Nanobody substitutions against a DUF4125 domain-containing protein

The starting design was a nanobody (VHH) that lay across a largely helical target, a DUF4125 domain-containing protein from Desulfovibrionaceae.

Target sequence: MSSRTQLVQDIIGIEWDMFSNVHNTGGKASCQNDREDFVIMRKSQFSIWGDDTLASYLADLVKAQQDRRNLMSEKYGFMMESTFPDEFAGIADQLPTVSPASMQLIEDIVTQHVLWKEELNSKYPVLGTLGRAARSTGDRMGMPSLETYMRAELKTYSPATIALVHEDTMQHKKQGRNDAMATLLAQVQQCGFSSLEEAEEYQKKMV

Starting nanobody: QVQLQESGGGLVQAGGSLRLSCAASGNSSSLSQAGWYRQAPGKEREFVAAIDFFDITYYADSVKGRFTISRDNAKNTVYLQMNSLKPEDTAVYYCASSIRFYWGQGTQVTVSS

A model of the two together, with the target as the first chain:
Amino acid sequence: MSSRTQLVQDIIGIEWDMFSNVHNTGGKASCQNDREDFVIMRKSQFSIWGDDTLASYLADLVKAQQDRRNLMSEKYGFMMESTFPDEFAGIADQLPTVSPASMQLIEDIVTQHVLWKEELNSKYPVLGTLGRAARSTGDRMGMPSLETYMRAELKTYSPATIALVHEDTMQHKKQGRNDAMATLLAQVQQCGFSSLEEAEEYQKKMV
Amino acid sequence: QVQLQESGGGLVQAGGSLRLSCAASGNSSSLSQAGWYRQAPGKEREFVAAIDFFDITYYADSVKGRFTISRDNAKNTVYLQMNSLKPEDTAVYYCASSIRFYWGQGTQVTVSS
């Protein structure tokens, strides 16, 4: 098993434990199915990170366990700022503080991913319909956007991991790569499609 | 392979109610992130409601307050409770898994005035 493969497996193992502690899943069979979907989504996210970023995030997860923090709960708490602002006021003091320097890096990452998501939604509109909206302007009325979700997740990371995600993002931008499309490609490939085009055409036939 | 089976459609008078079900079956089936969509004749398929991994629910403005999505993880089933139905709700309703990119065959809902 490659070093990268082991990193991803270890990350997902810890994340699943954290997720399971927040949510009451159904019976054993339903729990296994939920884990498989969780793995699909998390492997897709990690497919765009470099090995140094993966290693740094794993260290964050291990430290969070030692500190009795649950990063899945914290992510949900941070999303509430946009989705349930009155309830957020009651839990804001329980969430980690993010430095201004880290916030600037987070906003750079989020801004770039929003642009990539908008490109994806334009090129693959049927696939985009199944996914999140790019921008947070509609969060109170519906599903959390990519902007809201990603900002919340990044706020749970250490400053070192935020910096590494930022470096990966800016490098991919310089290379002309679209990470929203790369993430979605990784997802559809786990589901038996060979390309975004094949997945889009399949969905069009079902519409 | 995942199969989604919708049921519960039919003919109902305006103001009435229907409950749609979407059952997932097959190897490694799951509705961890699932939704309902609808398509009226001559229109594009549109979002109706969704439920995510965290059991957070989302609704299109046109159905908010009238429709309720829910999930029974033990049964691998997602439901759409539709109250106060209007003729504008007439459509084929589709269940979908946004993680697995799979759609059901659809169930017809017809709301007469």

Residues are numbered sequentially along each chain, without an antibody numbering scheme. CDR1 hydrogen-bonded to the target's N33, E36, D34 and D37, while CDR2 rested on target F19, F38, Y76 and the G142 to P144 loop. In CDR3, R100 paired with target E36 and D37, and F101 sat among target L127, L130, L184 and V188. All structures and outcomes here were computed, with predicted complexes judged at their interface, and none was measured. Each mutant was built on, and compared with, the best design so far, called the incumbent.

The first mutant combined S29L in CDR1, F53H in CDR2 and F101H in CDR3, and it ranked far lower. No reliable binding arrangement emerged. Binder S29 had made a backbone hydrogen bond to target N33, F53 had lain against target F19 and F38, and F101 had occupied the leucine-rich pocket. Polar histidines probably suited those nonpolar surfaces poorly, though no substitution was tested alone.

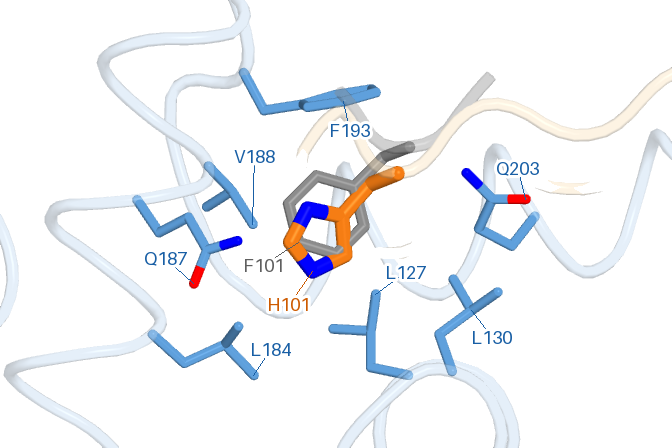
F101H is shown with target L127, L130, L184 and V188, with the old side chain gray, the new one orange and target residues blue. Throughout, dashed lines are the polar contacts of just the one model drawn; only those that persist from model to model count as bonds in the text.

Pairing I99M with F101Q in CDR3 brought a large predicted loss. The complex could not be modelled with confidence. Binder I99 had rested on target D37, I40 and M41. Methionine is nonpolar but more flexible, while glutamine would bring an amide into the hydrophobic site of F101, a plausible but unproven cause.

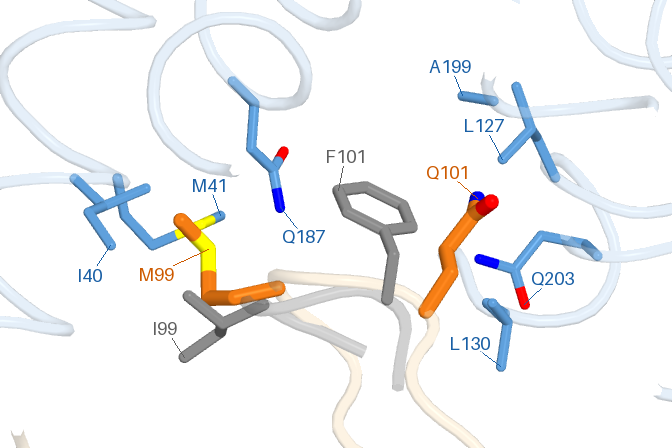
I99M and F101Q are shown with target I40, M41, L127 and L130, with the mutant overlaid on the earlier design's pose.

With S29Y, F53P and F101L, predicted affinity was essentially unchanged, and the incumbent stayed. Binder Y29 only grazed target N33, and P53 kept just target F19. L101 lost target L127 but held L130, L184, Q187 and V188, suggesting that an aliphatic side chain could serve in this pocket. Some CDR1 hydrogen bonds disappeared, while binder Y102 gained target Y202.

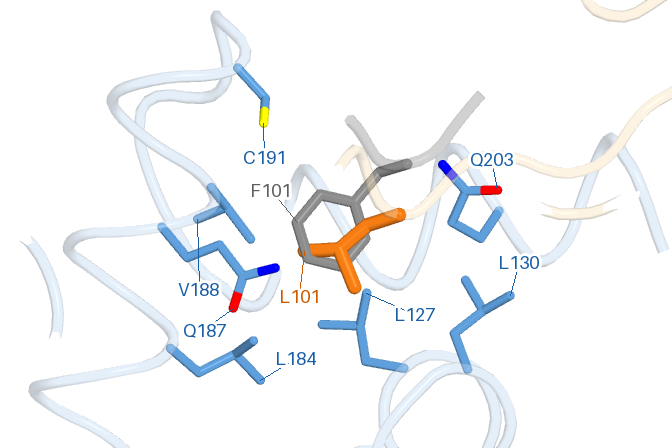
F101L is shown with target L127, L130, L184, Q187 and V188.

The mutant carrying F54W and Y58N in CDR2 and I99V in CDR3 was a better predicted binder and became the incumbent. Binder F54 had touched only target F19, whereas the larger tryptophan also reached M72, K75, Y76 and M79. N58 exchanged target G142 and P144 for M141 while keeping M143, and V99 retained isoleucine's partners. Binder D52 also formed a salt bridge with target R132. Broader packing and the new charge pair may both have contributed, and all three substitutions were carried forward.

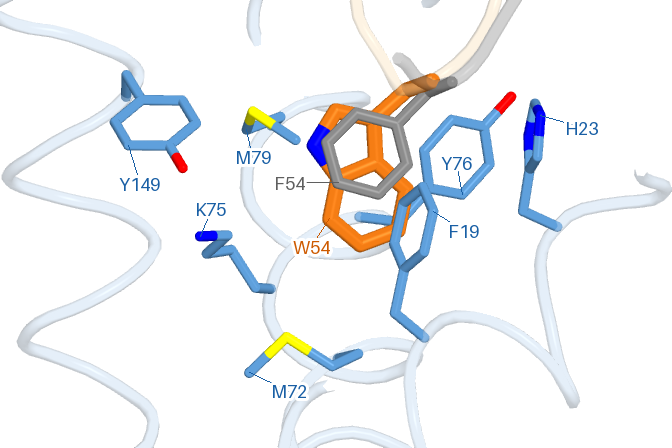
F54W is shown with target F19, M72, K75, Y76 and M79.

S32H in CDR1, I56K in CDR2 and S98A in CDR3 together ranked far lower. The prediction settled on no dependable pose. Binder S32 had hydrogen-bonded to target D34 and D37, I56 had nestled against target Y76 and G142 to P144, and S98 had touched target L130 and Q187. Crowding the aspartates or placing a charge on a nonpolar patch could each have been responsible.

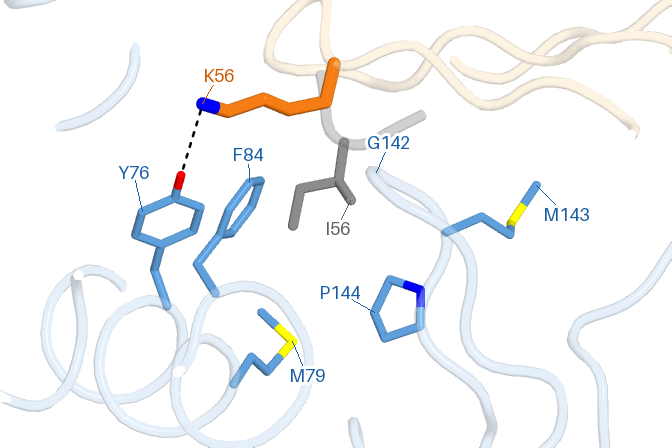
I56K is shown with target Y76, G142, M143 and P144.

R100W, alone in CDR3, decreased predicted affinity. Tryptophan kept target I40, packed against E36 and C191, and hydrogen-bonded to D37, but it could not reproduce arginine's salt bridges to E36 and D37. This acidic patch apparently valued positive charge over added surface.

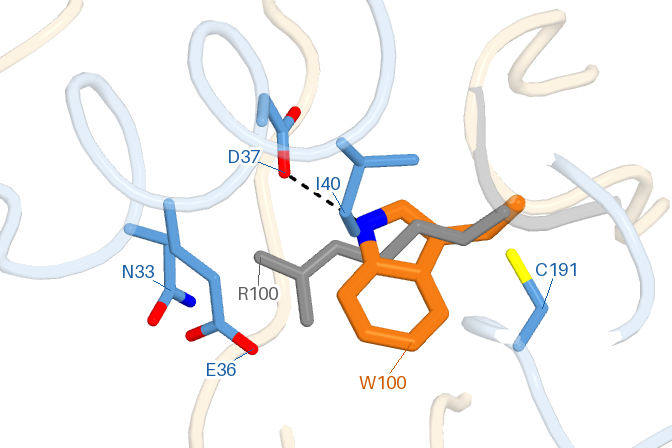
R100W is shown with target E36, D37, I40 and C191.

I56L, alone in CDR2, increased predicted affinity, and this mutant took over as the incumbent. Leucine retained target Y76, M143 and P144, gave up G142 and reached F84. Because the two side chains are isomers, shape was the likely explanation, with leucine branching farther from the backbone. The gain came despite binder F101 losing its backbone hydrogen bond to target Q203.

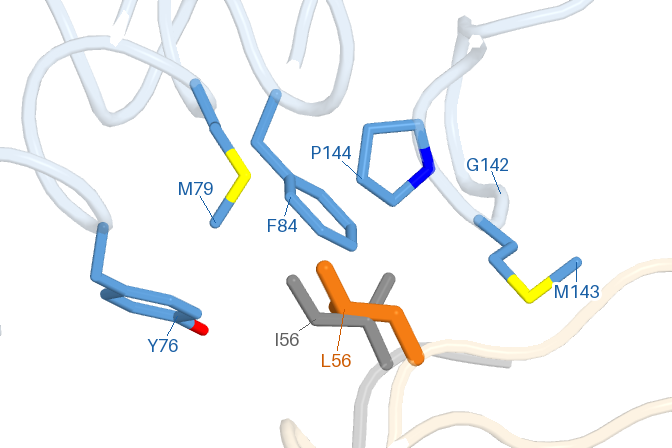
I56L is shown with target Y76, F84, M143 and P144.

A50V in CDR2 left the ranking about level and was not kept. Both side chains touched target M143, while binder N58 lost its contact with that residue. The extra methyl groups found no new partner.

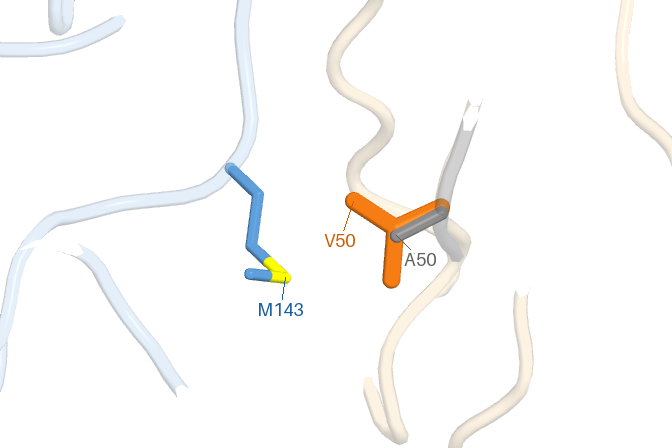
A50V is shown with target M143.

A mutant with S28N in CDR1 and W54F and L56I in CDR2 was expected to be a weaker binder. N28 still touched target E36 but lacked serine's hydrogen bond. F54 kept most of tryptophan's partners, losing target H23, and I56 lost target F84 and M143 while gaining M79. The result agreed with the earlier preference for leucine, although the cost could not be apportioned.

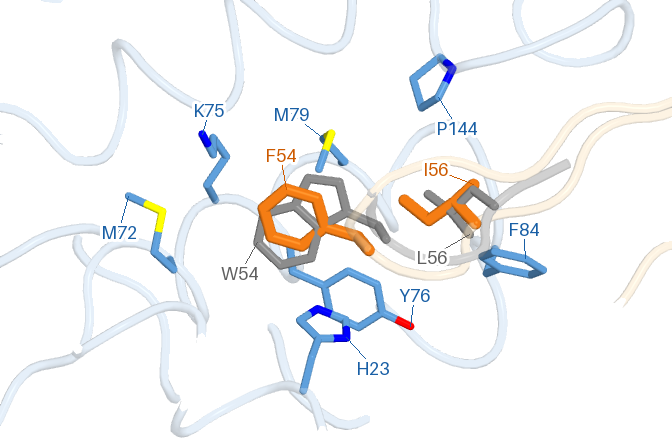
W54F and L56I are shown with target H23, M72, Y76, M79, F84 and P144.

S98Q with V99I, both in CDR3, gave a predicted gain and supplied the new incumbent. Their own contacts did not explain it: Q98 still touched target L130, I99 still lay on target D37, I40 and M41, and both kept backbone hydrogen bonds to target Q187. Elsewhere, binder Q33 met target M143, and framework Y37 and R45 engaged target T129 and the Q203 backbone, respectively. The larger side chains may have subtly reseated the nanobody.

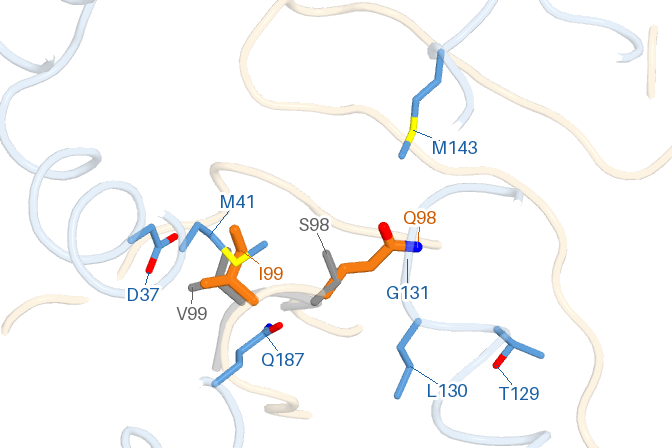
S98Q and V99I are shown with target D37, M41, L130 and Q187.

Combining N58Y in CDR2 with Q98G and I99F in CDR3 produced a much poorer predicted binder. Y58 regained target G142 and P144, but G98 lost target L130 and the hydrogen bond to Q187, and F99 lost target I40. The salt bridge from binder D52 to target R132 also vanished. A flexible glycine beside a bulky ring may have unsettled CDR3.

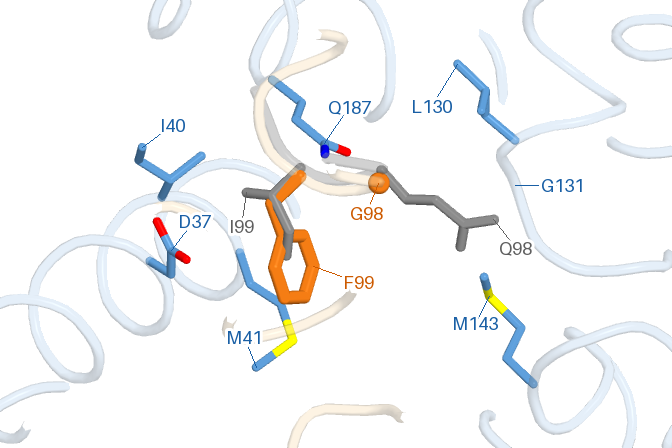
Q98G and I99F are shown with target D37, I40, M41, L130 and Q187.

Predicted affinity decreased sharply with S30N in CDR1 and F101W in CDR3. Binder S30 had touched target N33 and hydrogen-bonded to D34, whereas asparagine merely brushed target D34 and D37. W101 stayed in the pocket, exchanging target Q187 and C191 for L184 and a backbone hydrogen bond to Q203. The lost CDR1 bond or an oversized ring might have mattered, but the contacts did not clearly account for so large a drop.

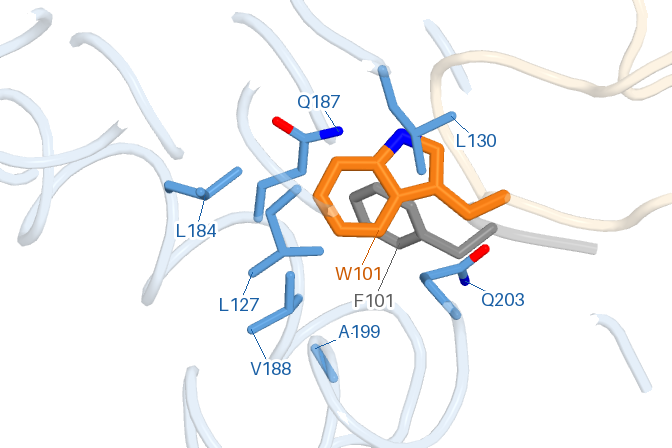
F101W is shown with target L127, L130, L184, V188 and Q203.

Q33N in CDR1, joined by W54F and N58Y in CDR2, ranked far lower. The shorter N33 of the binder no longer reached target M143, and F54 lost target M72 and M79 while picking up V22. Y58 again spread over target G142 to P144, and binder D52 again lost target R132. That salt bridge was also missing from the Y58 starting design, hinting that tyrosine interfered with it.

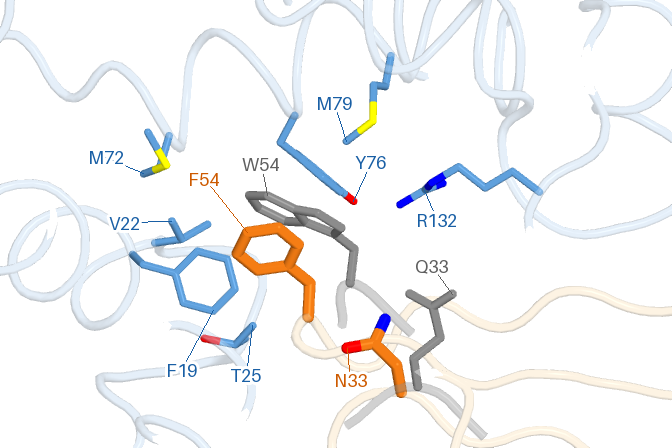
Q33N and W54F are shown with target F19, V22, M72, Y76 and M79.

D52M, alone in CDR2, caused a large predicted loss. Methionine lay against target G142 and M143 but had no charge to pair with R132, and several contacts elsewhere also lapsed. This isolated substitution was the best evidence that the salt bridge helped anchor the interface.

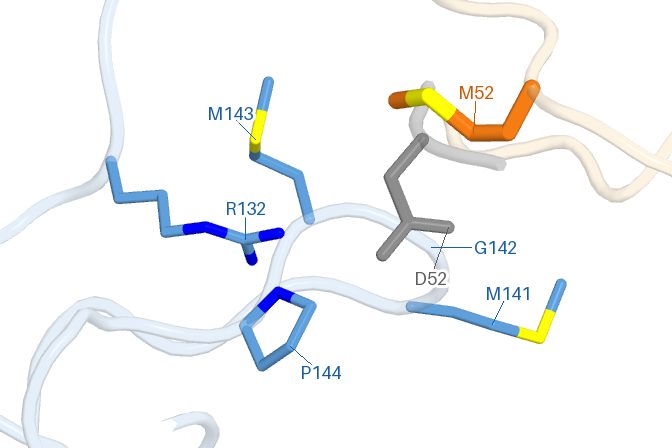
D52M is shown with target R132, G142 and M143.

L31V in CDR1 made no appreciable difference to the ranking and was not adopted. Leucine had scarcely reached target D37, and valine had no consistent partner, as might be expected at a peripheral position.

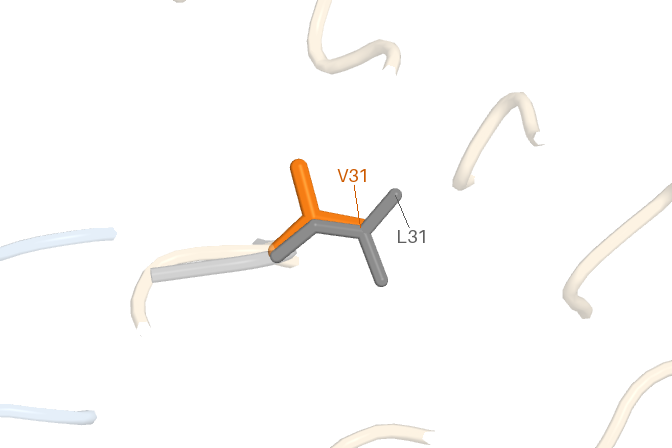
L31V is shown with no target residue close enough to be drawn.

The best design overall was therefore the incumbent formed by S98Q and V99I. It differed from the start by F54W, I56L, Y58N and S98Q, with position 99 back to isoleucine. It ranked far higher than the start, and its interface was predicted with confidence.

Best design: QVQLQESGGGLVQAGGSLRLSCAASGNSSSLSQAGWYRQAPGKEREFVAAIDFWDLTNYADSVKGRFTISRDNAKNTVYLQMNSLKPEDTAVYYCASQIRFYWGQGTQVTVSS

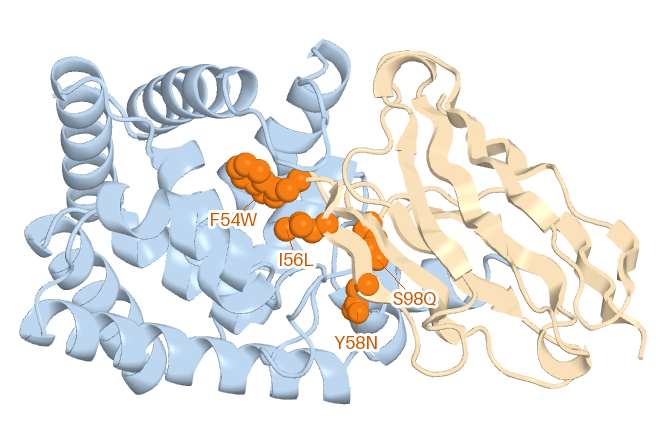
The whole final complex is shown with the target pale blue, the binder pale orange and the side chains that differ from the start as orange spheres.

Against this target, the predictions favored two charge pairs flanked by well-fitted nonpolar packing. Single substitutions supported an acidic residue at binder 52 for target R132, a basic one at binder 100 for target E36 and D37, and leucine over isoleucine at binder 56 beside target Y76, F84 and P144. Combined substitutions suggested, less firmly, tryptophan at binder 54 against target F19, M72, Y76 and M79, asparagine at 58, glutamine at 98, isoleucine at 99, and phenylalanine or perhaps leucine at 101 in the pocket around target L130 and V188. Small hydrogen-bonding serines at binder 28, 30 and 32 appeared to suit the target's acidic helix. The predictions argued against trading either salt bridge for hydrophobic bulk and, more tentatively, against polar or charged side chains at binder 53, 56 and 101 or larger rings at 99 and 101.